Biochemist: The target is single-stranded DNA-binding protein.

Target sequence: MNKVILVGRLAQDPEVRYTQTGKAVASFNLAVNRYVSQGQQQTDFIPIVAWERLAETCGNNLTKGQRILVEGRLQIRSYETADGQKRRVAEVVALSIEFLERKQTAAAGGGSGSSFDVSSIGSDVFPPEEEIPF

Starting minibinder: SEEEERRREFDAFAAQAGVLAEALLGERAGQRAVQVFERRARDRPPEEVFREVMDEFMRRLERQ

Predicted complex (target, then binder):
Amino acid sequence: MNKVILVGRLAQDPEVRYTQTGKAVASFNLAVNRYVSQGQQQTDFIPIVAWERLAETCGNNLTKGQRILVEGRLQIRSYETADGQKRRVAEVVALSIEFLERKQTAAAGGGSGSSFDVSSIGSDVFPPEEEIPF
Amino acid sequence: SEEEERRREFDAFAAQAGVLAEALLGERAGQRAVQVFERRARDRPPEEVFREVMDEFMRRLERQ
Repeated sequence: MNKVILVGRLAQDPEVRYTQTGKAVASFNLAVNRYVSQGQQQTDFIPIVAWERLAETCGNNLTKGQRILVEGRLQIRSYETADGQKRRVAEVVALSIEFLERKQTAAAGGGSGSSFDVSSIGSDVFPPEEEIPF
Repeated sequence: SEEEERRREFDAFAAQAGVLAEALLGERAGQRAVQVFERRARDRPPEEVFREVMDEFMRRLERQ
């Protein structure tokens, strides 16, 4: 089993791009606060990647500073830095995203226009077709 | 410390550039994007450099 659940705020607006085959990919860093033994608060920045419908949902609905819950899978990638050092980086491939700060003022008599259904954002838009054996 | 947090943020943008370029143009592009990002972001805001690098890689994709 490979499952990650994170709560944090977007460190940037999502970057949404399309592959040559037209598949959407979105990426952003999630700022996750942690408390250390000194009582100080430190922030971890975790790369999040979303694909296809979820990626478009991210681009359409998320902006820097929004608080979300991300459920996904951990992947470890290796990169070589400009100095020639190898670096291992964790990323989370999002399976679902839940908005935690709904600040809609929908009290304006149904004039809130398109009611984005948070359940549709949180729905799994792609089934994991294989288990990660590793 | 604020220096450690800035370093983590810098590292996160570098990782993001690698991940996104790999998704768009393959593993070699991902490795290259990290290296280009790190050279350019030494004395510049990392978010600005990230967008610059990604825009260049997207222009490269459009020329294929």

Structural biologist: All structures and binding outcomes here are computed, with the outcomes judged from predicted interfaces rather than measured.

Biochemist: What does Val34Pro do in the binder's second helix?

Structural biologist: It is predicted to be beneficial and becomes the baseline. Proline keeps valine's contact with target Tyr79, while a hydrogen bond to the target's Glu80 backbone passes from binder Gln31 to Gln35. The rigid ring may adjust the helix favorably.

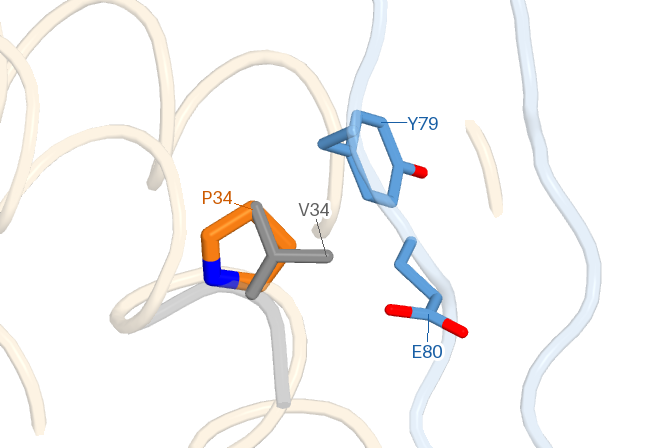
Val34Pro is shown near target Tyr79 and Glu80, with the old side chain gray, the new one orange and target residues blue. Throughout, dashed lines are the polar contacts of just the one model drawn; only those that persist from model to model count as bonds in the text.

Biochemist: And Glu38Gln, further along that helix?

Structural biologist: This variant is predicted to bind more weakly. Glutamine still touches target Thr81 and hydrogen-bonds to the Ala82 backbone, but loses the salt bridge to Arg87, suggesting that the charge matters.

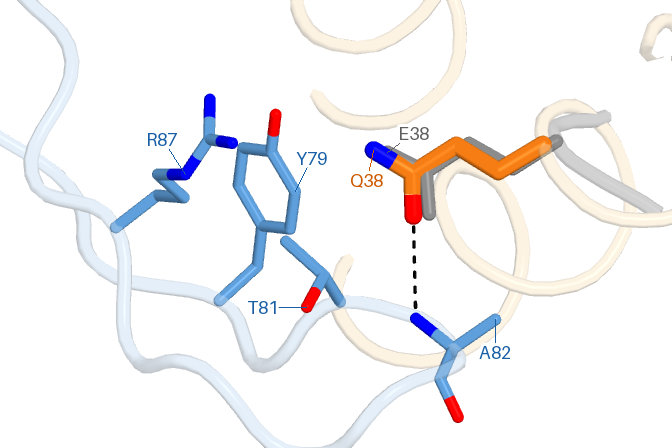
Glu38Gln is shown with target Tyr79, Thr81, Ala82 and Arg87.

Biochemist: What about Leu20Met in the first helix?

Structural biologist: It is predicted to be advantageous and joins the baseline. Leucine touches target Glu15 and Val25, whereas methionine reaches Arg17, Val25 and Ser27. Its flexible chain may fit these strands better, though contacts also change elsewhere: binder Met54 now meets target Glu15.

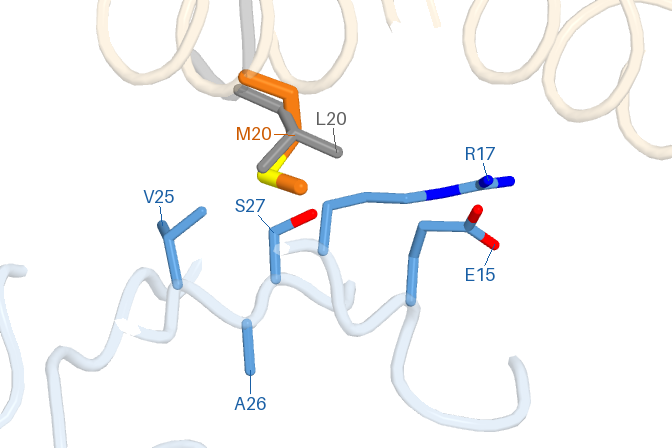
Leu20Met is shown with target Glu15, Arg17, Val25, Ala26 and Ser27.

Biochemist: How does Gln31Met fare in the second helix?

Structural biologist: It is predicted to be severely damaging, and the complex can no longer be modelled reliably. In the baseline, glutamine only grazes target Ser78, Tyr79 and Glu80, so its contacts don't explain this.

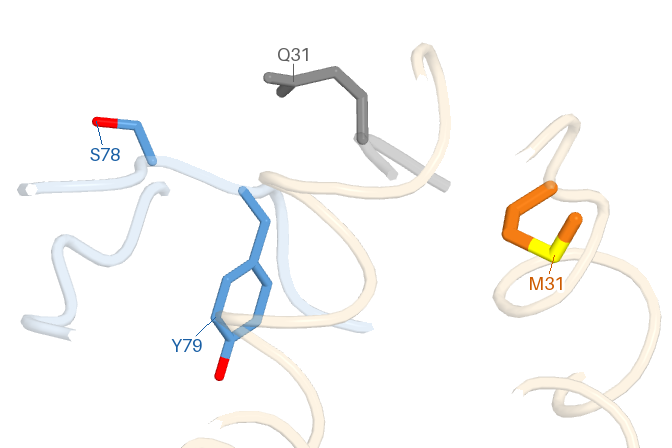
Gln31Met is overlaid on the earlier pose beside target Ser78 and Tyr79.

Biochemist: What happens with Arg51Asn in the third helix?

Structural biologist: Binding is predicted to weaken. Arginine skims target Arg17, and asparagine skims Glu15. Losing a positive charge near that glutamate might matter, but such faint contacts settle little.

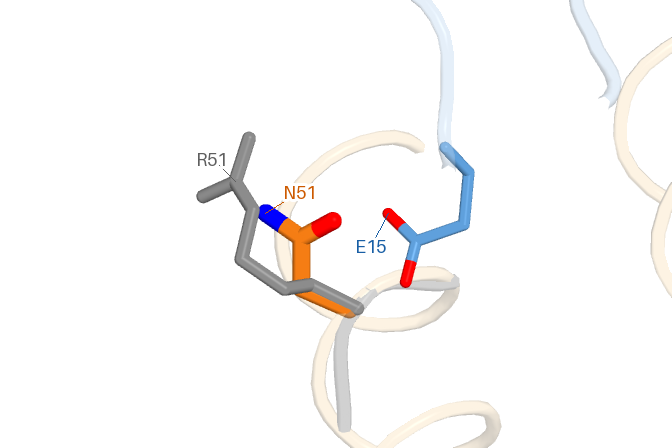
Arg51Asn is shown near target Glu15.

Biochemist: And Ala15Leu, in the first helix?

Structural biologist: That is predicted to be strongly deleterious. Leucine keeps alanine's contact with target Val89 and adds Tyr79, but binder Glu5 loses target Thr43 and Phe45, and binder Asp11 loses its salt bridge. The extra bulk probably disturbs how the helix sits.

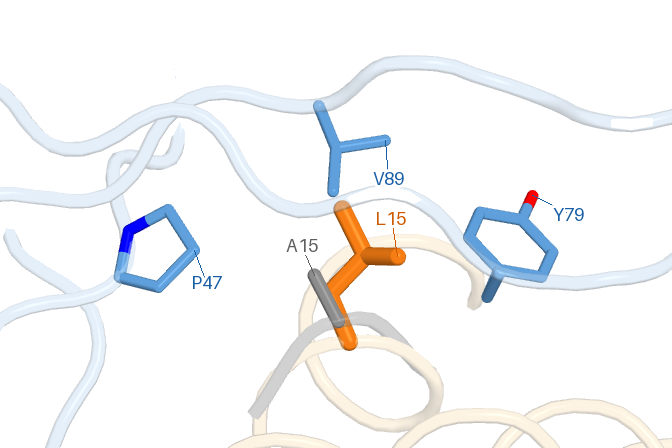
Ala15Leu is shown with target Pro47, Tyr79 and Val89.

Biochemist: What does nearby Phe13His do?

Structural biologist: Weaker binding is predicted. Phenylalanine rests against Gln12 in a target loop, while histidine only brushes Gln12 and Asn29. The smaller, more polar ring seems to cover this spot less well.

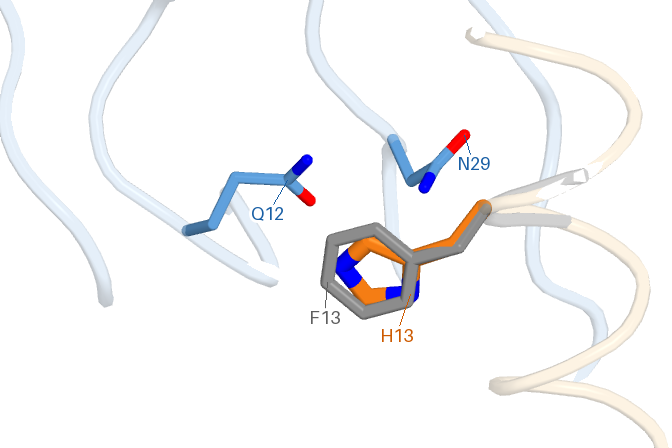
Phe13His is shown with target Gln12 and Asn29.

Biochemist: What about Asp11Ile on the same helix?

Structural biologist: The variant is predicted to bind more tightly and becomes the baseline. Aspartate's salt bridge with target Arg87 gives way to packing, plausibly along the arginine's hydrocarbon stem. Binder Glu38 still pairs with Arg87 and gains a hydrogen bond and packing with target Tyr79, which may contribute.

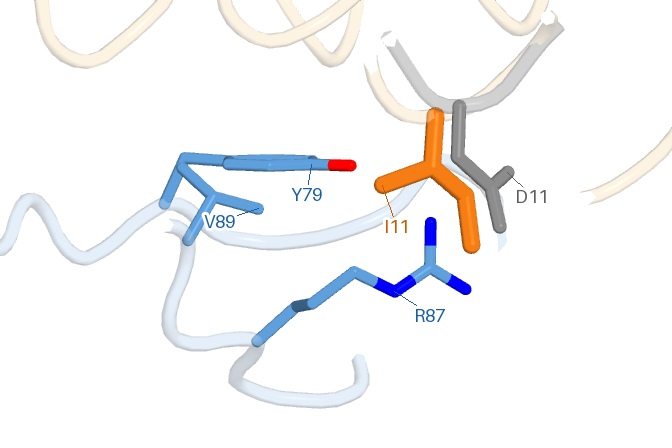
Asp11Ile is shown with target Tyr79, Arg87 and Val89.

Biochemist: How about Glu9Asp, also in the first helix?

Structural biologist: It is predicted to be deleterious. Both acids touch target Phe45, but binder Gln35 loses its hydrogen bond to the target's Thr81 backbone, and binder Arg39 leaves target Ala82. How the shorter side chain would cause these distant changes is unclear.

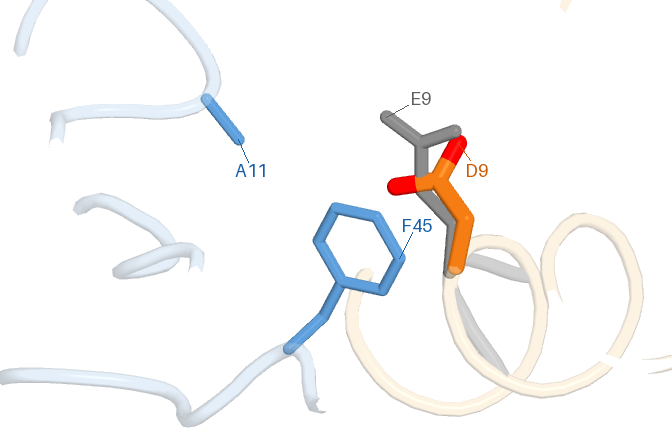
Glu9Asp is shown with target Ala11 and Phe45.

Biochemist: And Glu38Leu?

Structural biologist: Much weaker binding is predicted. Glutamate hydrogen-bonds to target Tyr79 and the Ala82 backbone, touches Thr81 and pairs with Arg87; leucine retains only a glancing contact with Tyr79. Together with the glutamine variant, this suggests that both charge and hydrogen bonding count.

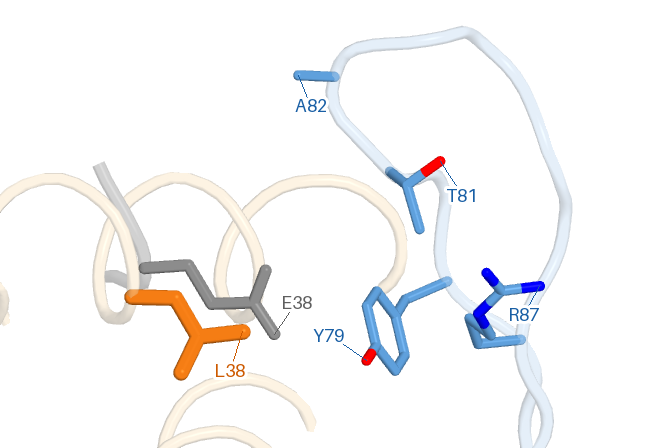
Glu38Leu is shown with target Tyr79, Thr81, Ala82 and Arg87.

Biochemist: What does Ala15Tyr give?

Structural biologist: It is predicted to be highly damaging. Beyond target Val89, tyrosine reaches Pro47, Arg77, Tyr79 and Glu91, hydrogen-bonding to the last. However, binder Gln16 loses some of its hold on target Ser27, and binder Val19 leaves target Glu91. As with leucine, added bulk seems to displace neighboring contacts.

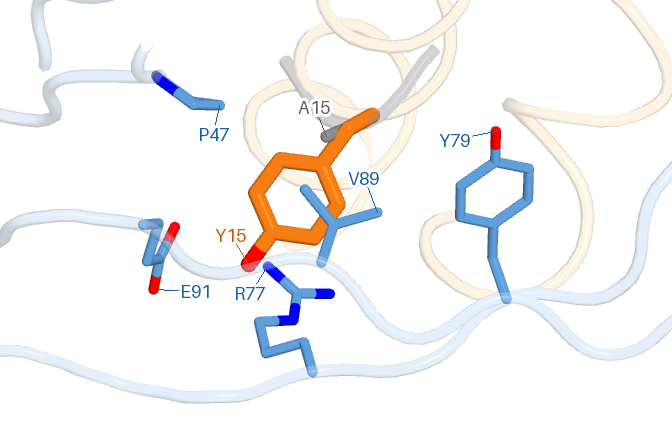
Ala15Tyr is shown with target Pro47, Arg77, Tyr79, Val89 and Glu91.

Biochemist: And Ala12Glu, a turn earlier in that helix?

Structural biologist: The substitution is predicted to be strongly deleterious, leaving no dependable binding arrangement. Alanine nestles against target Asn29 and Phe45, where there is probably too little room for a long, charged side chain.

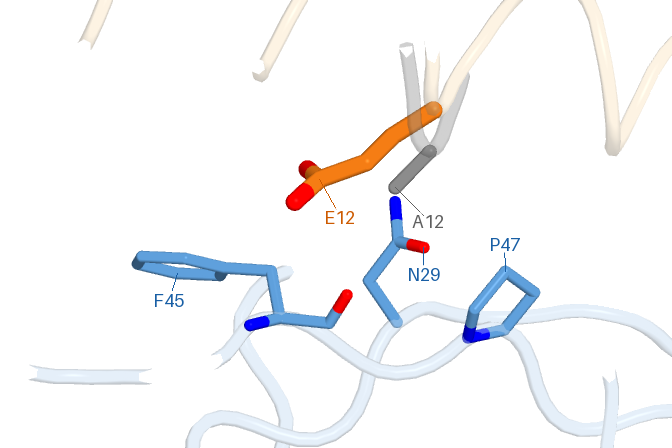
Ala12Glu is shown with target Asn29, Phe45 and Pro47.

Biochemist: What about Leu24Phe, at the end of the first helix?

Structural biologist: This variant is predicted to bind far more weakly. Phenylalanine keeps leucine's contacts with target Arg17 and Thr19 and adds Tyr18 and Val25. Yet binder Met54 loses target Glu15, and binder Gln35 loses its bond to target Thr81, so fitting the ring may cost more than it gains.

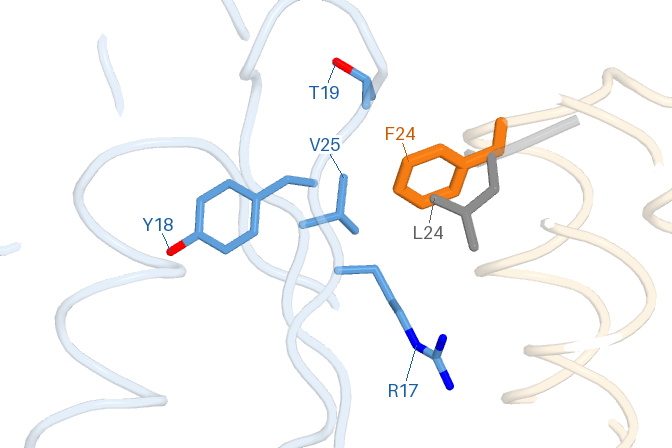
Leu24Phe is shown with target Arg17, Tyr18, Thr19 and Val25.

Biochemist: How does nearby Glu22Ile fare?

Structural biologist: It is predicted to be neutral, so the baseline keeps glutamate. The salt bridge to target Arg77 becomes a nonpolar contact with the same residue, apparently an even trade.

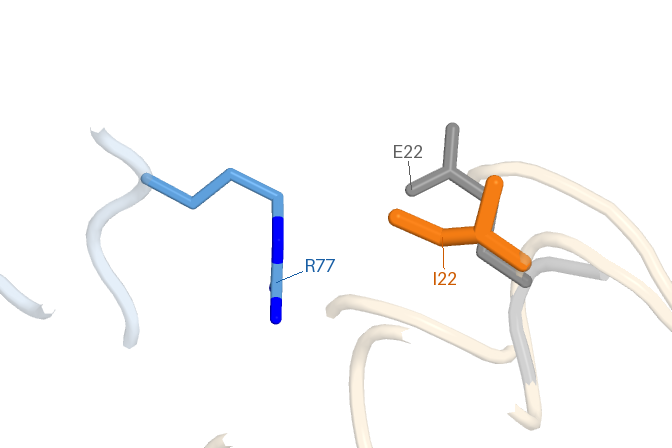
Glu22Ile is shown beside target Arg77.

Biochemist: And Leu24Tyr?

Structural biologist: A large loss of binding is predicted. Tyrosine keeps target Arg17 but loses Thr19, and the binder shifts, taking its Ala12 away from target Asn29. Both aromatic variants suggest that this site suits leucine's smaller, aliphatic shape.

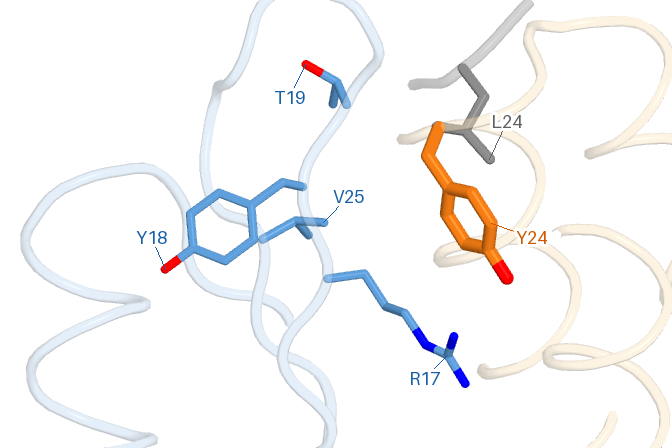
Leu24Tyr is shown with target Arg17, Tyr18, Thr19 and Val25.

Biochemist: What happens with Phe50Arg in the third helix?

Structural biologist: It is predicted to be severely damaging, and the binder's placement becomes uncertain. Phenylalanine lies against target Glu15. Arginine could in principle pair with that acid, but the ring may be needed for packing, perhaps within the binder too.

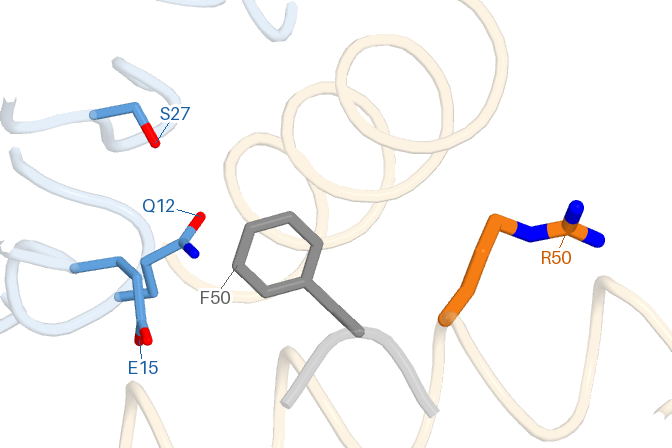
Phe50Arg is overlaid on the earlier pose near target Gln12, Glu15 and Ser27.

Biochemist: What about Phe13Tyr?

Structural biologist: That is predicted to be tolerated, with no clear gain, so phenylalanine stays. Tyrosine preserves the contact with target Gln12 that fades with histidine, suggesting that a six-membered aromatic ring suits this spot.

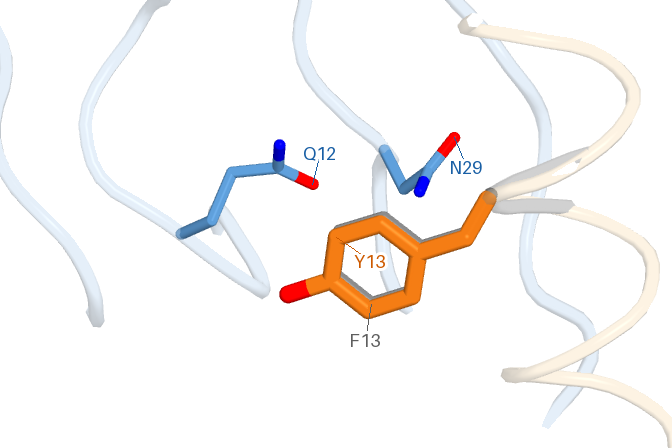
Phe13Tyr is shown with target Gln12 and Asn29.

Biochemist: And Ala12Val?

Structural biologist: The variant is predicted to bind much more weakly. Valine still touches target Asn29 and Phe45, but binder Glu5 and Glu9 lose Phe45, and binder Ile11 loses target Arg87. With glutamate also disfavored, size is the likely problem, even for a nonpolar residue.

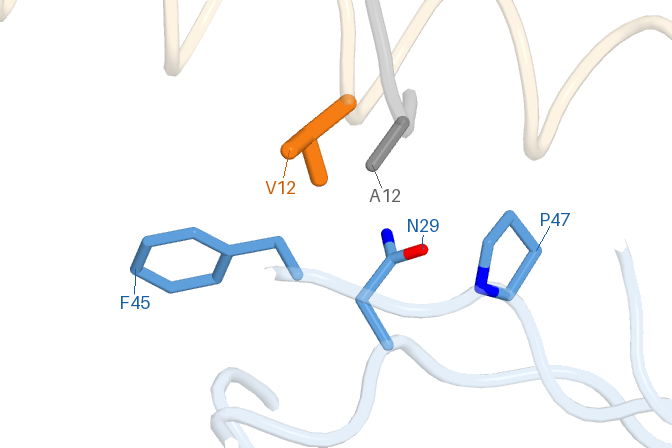
Ala12Val is shown with target Asn29, Phe45 and Pro47.

Biochemist: What does Gln31Leu do?

Structural biologist: It is predicted to be highly deleterious, with no trustworthy model of the complex. Glutamine only brushes target Tyr79, so again the contacts offer no explanation. Since methionine behaves similarly, polarity may matter here.

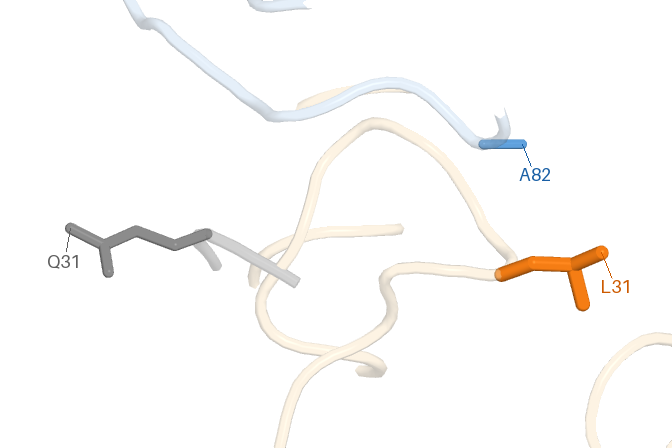
Gln31Leu is overlaid on the earlier pose, with target Ala82 drawn.

Biochemist: Which design comes out best overall?

Structural biologist: Val34Pro + Leu20Met + Asp11Ile, which has a confidently modelled interface and is predicted to bind far more tightly than the starting design.

Its sequence is: SEEEERRREFIAFAAQAGVMAEALLGERAGQRAPQVFERRARDRPPEEVFREVMDEFMRRLERQ

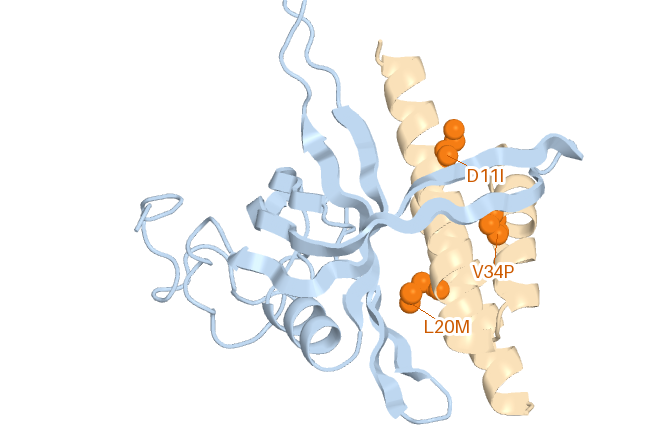
The final complex is shown with the target pale blue, the binder pale orange and the substituted side chains as orange spheres.

Biochemist: So what does this target want from a binder?

Structural biologist: The predictions favor a first helix lying close against the target's strands, with small Ala12 facing target Asn29 and Phe45, and Ala15 facing Val89. Between them in the interface, binder Gln16 hydrogen-bonds to target Gln12, Ser27 and Asn29, though no variant tests it. The same helix does best with nonpolar Ile11 against target Arg87, flexible Met20 over target Val25, aliphatic Leu24 by target Thr19, and phenylalanine or tyrosine at position 13. Position 22 accepts glutamate or isoleucine.

On the other helices, the predictions favor Pro34 against target Tyr79, charged Glu38 linking target Tyr79, Ala82 and Arg87, and Phe50 by target Glu15. They disfavor enlarging binder positions 12 and 15, aromatic rings at 24, nonpolar replacements for Gln31, uncharged residues at 38, arginine at 50, and shortening Glu9 or Arg51. A larger side chain that touches more of the target is often predicted to bind more weakly when its neighbors lose their own contacts.